Researcher: The target is a DUF1425 domain-containing protein from a Deltaproteobacteria bacterium: MKRVRRASALFFLLSMLFFPSRHGALSQMIREPEEATRVVTVENVQVKNGTVTGEVHNLSRHTLRDVQILVRYTWLWNNEFKPGKDDPGASFYDTVPGEIPPGGSAKFTFSPSPPLPKRADGRFETTVSVAGFSEIIPQTR

The starting minibinder is: QIDYIIIKFFLPGPDSPVTYYEFTDPDGNIYELVFDKEEKEFEVVGSTGLDELIVYKDGDKVFFYFQPQ

Here is the predicted structure of the unmutated complex.
């Protein structure tokens, strides 16, 4: 078990004397990355001329805010044994703005700028994944 | 009365050794955490508040605790 602990008796005493407004001790479980990515899913992904549409779904019991997606355009060479010099692949982060209530969803649309190059020596394979979000957790006193 | 905690996470990519977290307490203090994928540990790397955030692991559960300084 690894712990980082800092304490200041002087600061605690000064806080009591000045009556600062503070919440009490707080203990909250934090989702590890693998668990965090399982509570949001990306569904109904469609790709047309590099433009990506789809939906993010909130499977958690909390309101989520500003879900971030990673859009990856992976270049697949027509001849994988003789690839060209310039791989045109790219990745982008995009934010699905706003709040998504528990069990809710939000639609997204993403278009790269500048547009993806059109080339005859391969094609793009497009994937969308969740890269982040804010979880809003109420504390009842 | 209802206060809120906000936990933001960001996964910079599948090959990144770390995941970034930002914890906001009900007073609006911000604590920055990093999760090291190899060590499977959280580390506090920054704060804008007066309180200190302590993060610890007990089995497969990860907790945070803040206390006045």

Modeller: All structures and binding outcomes here are computed predictions, not measurements.

Researcher: Suppose the binder has methionine in place of Tyr21. Does it bind more poorly?

Modeller: No, it is predicted to bind about as well. On the binder's second strand, methionine still touches target Ile30 but loses tyrosine's hydrogen bond to the target's Arg31 backbone, so that bond seems dispensable. The starting design remains the current lead.

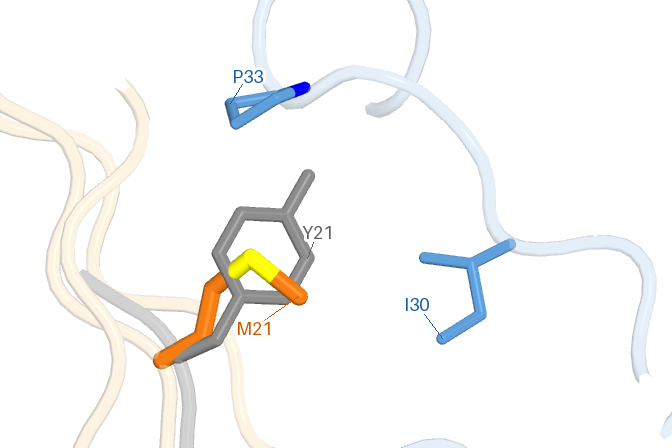
Methionine (orange) in place of Tyr21 (gray, overlaid), with target Ile30 and Pro33 in blue. The close-ups each come from a single predicted structure, whose polar contacts are dashed; the discussion ignores those that don't recur across predictions.

Researcher: Is tyrosine in place of Gln1 a favourable mutation?

Modeller: Yes, it is predicted to be favourable, and this mutant becomes the current lead. Either terminal residue only grazes target Arg141, so local contacts don't explain the gain. Elsewhere, binder Phe23 and Val55 pick up target Ile30, while a salt bridge to target Glu32 disappears.

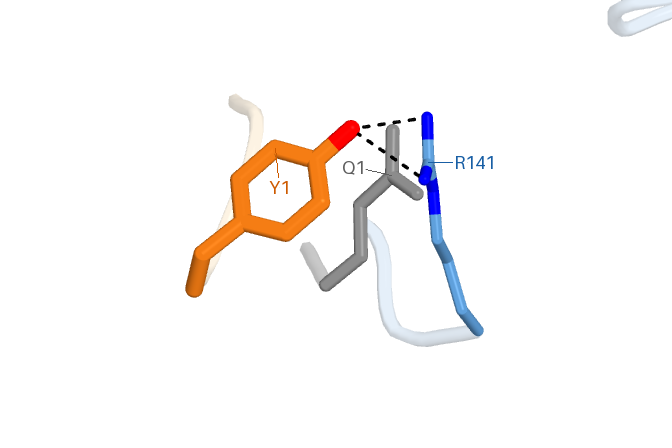
Tyrosine in place of Gln1, with target Arg141.

Researcher: How does serine in place of Pro14 stack up against the current lead?

Modeller: Behind it in predicted binding. This binder loop proline rests against target Arg72, which serine hardly reaches. Losing the rigid ring may also loosen the loop.

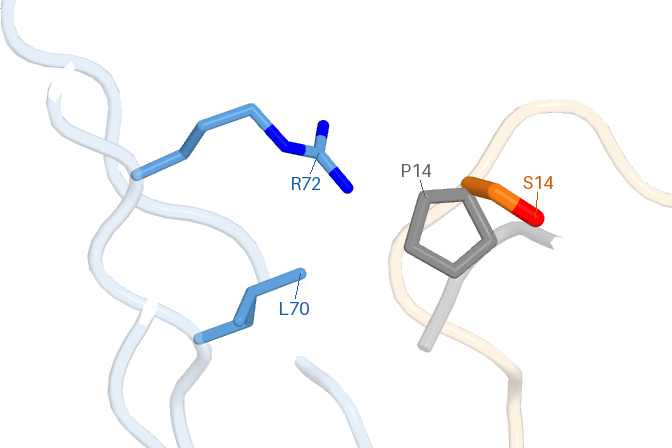
Serine in place of Pro14, with target Leu70 and Arg72.

Researcher: Is arginine in place of Ile7 an upgrade?

Modeller: No, it's a large predicted downgrade. On the binder's first strand, arginine keeps isoleucine's backbone hydrogen bond with target Glu135 and its packing against target Ile137. It even adds a salt bridge to Glu135 and a bond to the target's Met29 backbone. However, its charge lies near target Arg31, and repulsion may outweigh those additions.

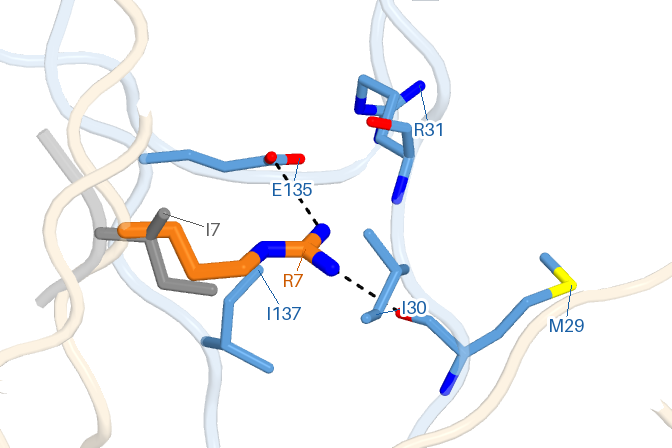
Arginine in place of Ile7, with target Met29, Arg31, Glu135 and Ile137.

Researcher: Suppose there is tryptophan in place of Tyr21. Does binding suffer?

Modeller: No, modelled binding is about as good as before. The larger ring keeps contact with target Pro33 but gives up target Ile30 and the Arg31 bond, again suggesting a tolerant position. The current lead keeps tyrosine.

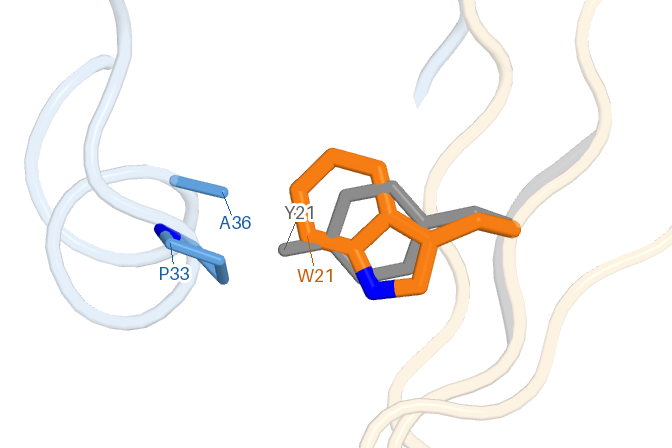
Tryptophan in place of Tyr21, overlaid, with target Pro33 and Ala36.

Researcher: Is tyrosine in place of Phe9, together with leucine in place of Phe42, favourable?

Modeller: No, the prediction is unfavourable. On the binder's first strand, tyrosine adds hydrogen bonds to target Arg31 and Glu135 but leaves target Pro33, Thr37 and Gly132. On the fourth, leucine only brushes target Ile30, where phenylalanine lies against both it and Glu32. The binder also shifts, and neither mutation can be blamed alone.

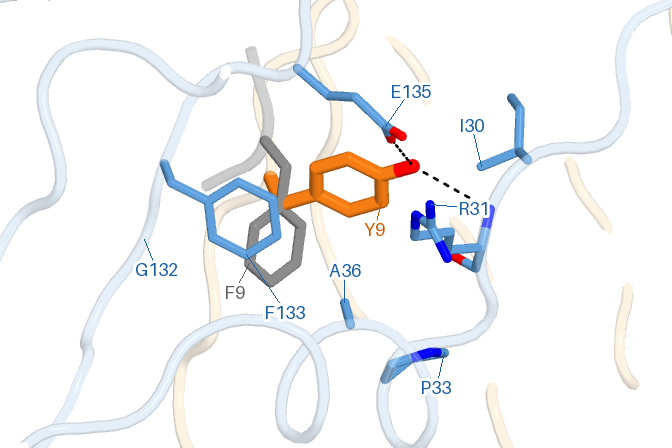
Tyrosine in place of Phe9, with target Arg31, Ala36, Phe133 and Glu135.

Researcher: How does a mutant with asparagine in place of Ile7 and methionine in place of Pro68 compare?

Modeller: It is predicted to fall far behind the current lead, with no reliable placement on the target. Binder Pro68 has no stable target contact to lose, whereas Ile7 lies against target Ile137. That makes the polar asparagine the likelier cause, though the pair doesn't isolate it.

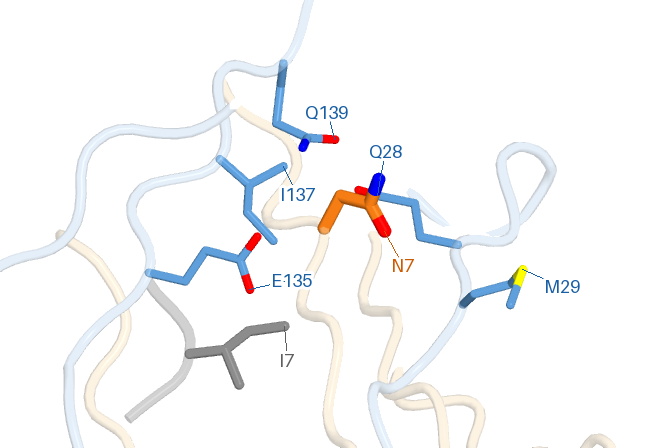
Asparagine in place of Ile7, laid onto the earlier pose, with target Glu135 and Ile137.

Researcher: Is threonine in place of Ile7 an upgrade?

Modeller: No, it's a steep computed downgrade. The backbone bond with target Glu135 survives, but the smaller, more polar side chain loses target Ile137. Taken with arginine and asparagine, this suggests the position needs uncharged, hydrophobic bulk.

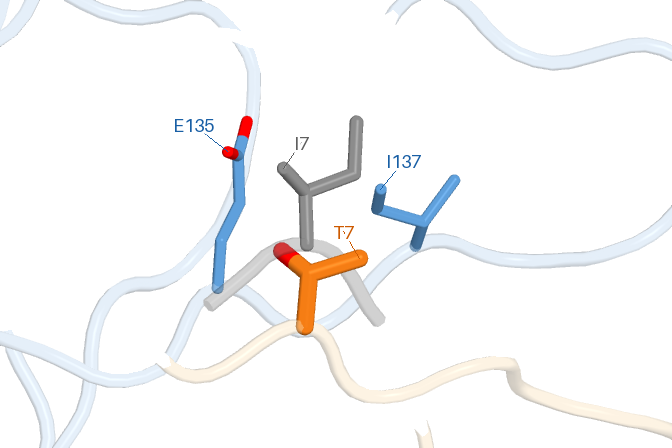
Threonine in place of Ile7, with target Glu135 and Ile137.

Researcher: Suppose the binder carries glutamate in place of Pro14. Is it a poorer binder?

Modeller: Yes, it is predicted to be much poorer. Glutamate might seem a partner for target Arg72, which proline touches, but no dependable bound arrangement emerges. Since serine also falls short, proline's shape or stiffness probably matters.

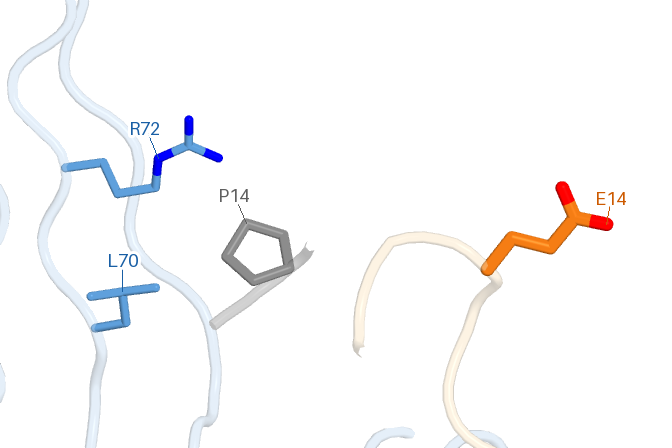
Glutamate in place of Pro14, laid onto the earlier pose, with target Leu70 and Arg72.

Researcher: Is tyrosine in place of Phe64 favourable?

Modeller: No, it is modelled as strongly unfavourable. On the binder's sixth strand, phenylalanine nestles against target Gln28, Met29 and Ile30, with a backbone bond to Gln28. With tyrosine, the binder shifts and this residue keeps only Ile30. The added hydroxyl may be hard to accommodate there.

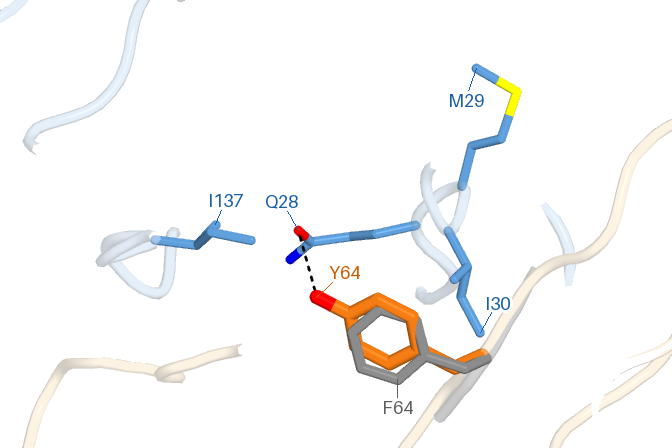
Tyrosine in place of Phe64, overlaid, with target Gln28, Met29 and Ile30.

Researcher: Where does tyrosine in place of Phe63 stand against the current lead?

Modeller: Far behind in predicted binding. This neighbouring phenylalanine covers target Ser27, Gln28 and Met29, while tyrosine retains just Met29. Binder Phe23 and Val55 also lose target Ile30, and binder Tyr56 loses its hydrogen bond to Ser27, so the hydroxyl seems to disturb the fit along this target loop.

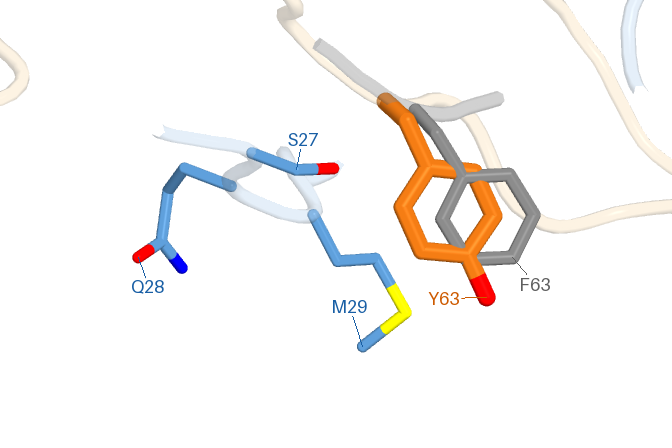
Tyrosine in place of Phe63, overlaid, with target Ser27, Gln28 and Met29.

Researcher: Is asparagine in place of Val62 an upgrade?

Modeller: No, it's a predicted sideways move, and isn't carried forward. Both residues touch target Ile30 and pair with its backbone from the binder's sixth strand, which may be why a polar side chain is tolerated.

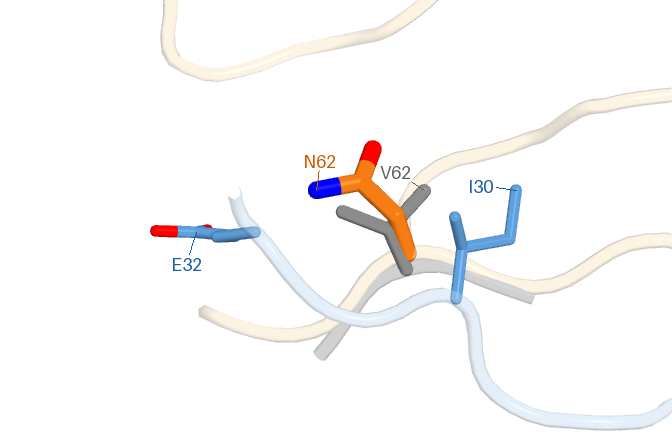
Asparagine in place of Val62, overlaid, with target Ile30 and Glu32.

Researcher: Suppose there is histidine in place of Phe66. Does binding weaken?

Modeller: Yes, it is expected to weaken. Neither residue holds a lasting target contact from this sixth-strand position, so direct contacts offer no explanation. The binder shifts, and its Val55, Tyr56 and Phe63 lose some packing against the target, suggesting an indirect effect.

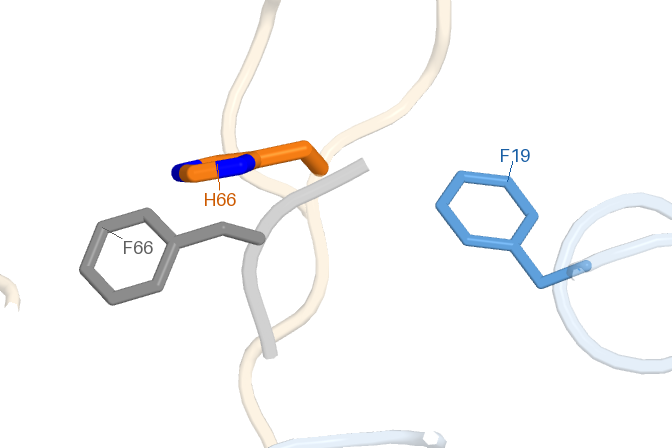
Histidine in place of Phe66, overlaid, with target Phe19.

Researcher: Is isoleucine in place of Phe23, along with tryptophan in place of Val62, favourable?

Modeller: Yes, the prediction is strongly favourable, and this mutant becomes the current lead. Tryptophan preserves valine's contacts with target Ile30 and adds packing and a hydrogen bond with target Glu32, as suits a broad ring bearing an NH. Isoleucine, on the binder's second strand, loses most of phenylalanine's contact with Ile30. The gain belongs to the pair, since neither mutation appears alone.

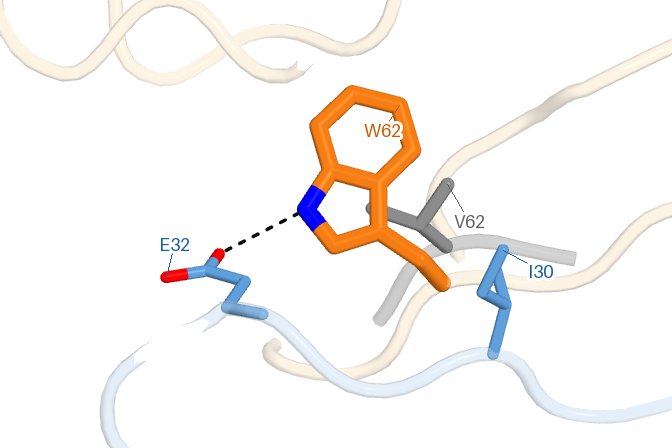
Tryptophan in place of Val62, with target Ile30 and Glu32.

Researcher: How does glycine in place of Phe9 stack up?

Modeller: Behind the current lead in computed binding. The backbone bond with target Phe133 remains, but removing the side chain removes its packing against target Ala36, Thr37, Gly132 and Phe133. Glycine may also make the strand less stable.

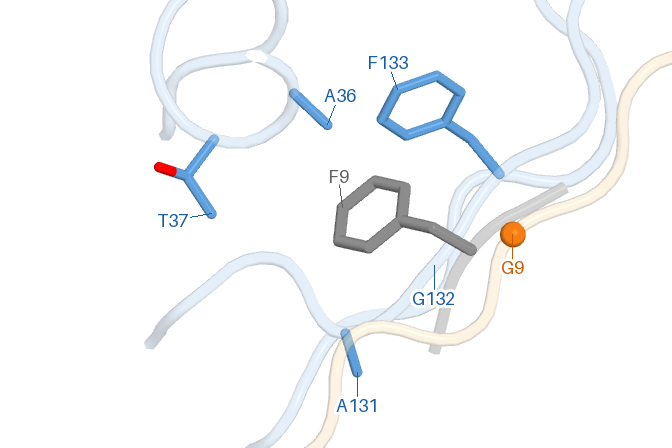
Glycine in place of Phe9, with target Ala36, Thr37, Gly132 and Phe133.

Researcher: Is valine in place of Phe9 an upgrade?

Modeller: No, it's a sideways move in the predictions, so phenylalanine stays. Valine loses target Ala36, Thr37 and Gly132 but, unlike glycine, still presses against target Phe133. A smaller hydrophobic residue suited to strands appears sufficient, perhaps helped by binder Leu11 picking up Thr37.

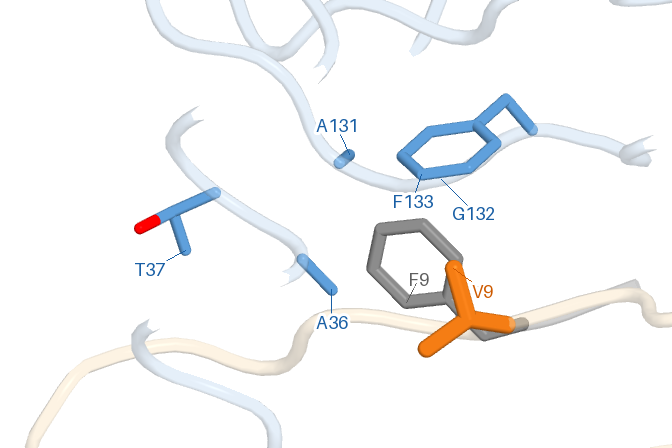
Valine in place of Phe9, with target Ala36, Thr37, Gly132 and Phe133.

Researcher: Suppose the binder has alanine in place of Thr19. Does it bind more poorly?

Modeller: No, it is predicted to bind better, and becomes the current lead. Both residues meet target Pro33 from the binder's second strand, and binder Lys37 now reaches that proline too. A small nonpolar side chain may let the surfaces settle closer.

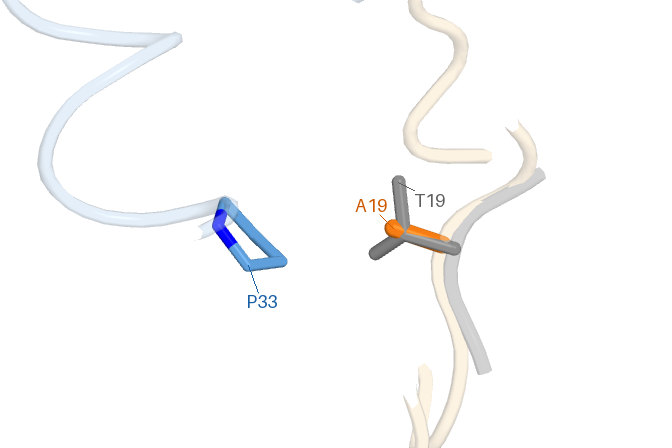
Alanine in place of Thr19, with target Pro33.

Researcher: Which design is best overall?

Modeller: The one with tyrosine in place of Gln1, alanine in place of Thr19, isoleucine in place of Phe23 and tryptophan in place of Val62. It has a confidently modelled interface and far better predicted binding than the start: YIDYIIIKFFLPGPDSPVAYYEITDPDGNIYELVFDKEEKEFEVVGSTGLDELIVYKDGDKWFFYFQPQ

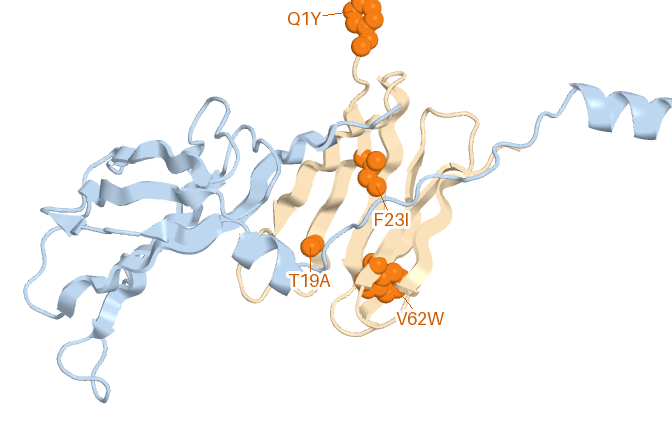
The final complex, with the target pale blue, the binder pale orange and side chains that differ from the start as orange spheres.

Researcher: What does this target want from a binder?

Modeller: The predictions favour backbone pairing backed by hydrophobic packing. The binder's first strand runs along target Ala131 to Ile137, preferring isoleucine at position 7 and phenylalanine or valine at 9. Its sixth strand follows target Ser27 to Ile30, preferring phenylalanine at 63 and 64. Binder Trp62, which reaches target Glu32, is favoured together with Ile23. So are binder Ala19, against target Pro33, and binder Tyr1, for unclear reasons. Position 21 accepts tyrosine, methionine or tryptophan.

In the binder, the predictions disfavour polar or charged residues at 7, glycine at 9, serine or glutamate in place of Pro14, hydroxyls on the rings at 63 and 64, and histidine at 66.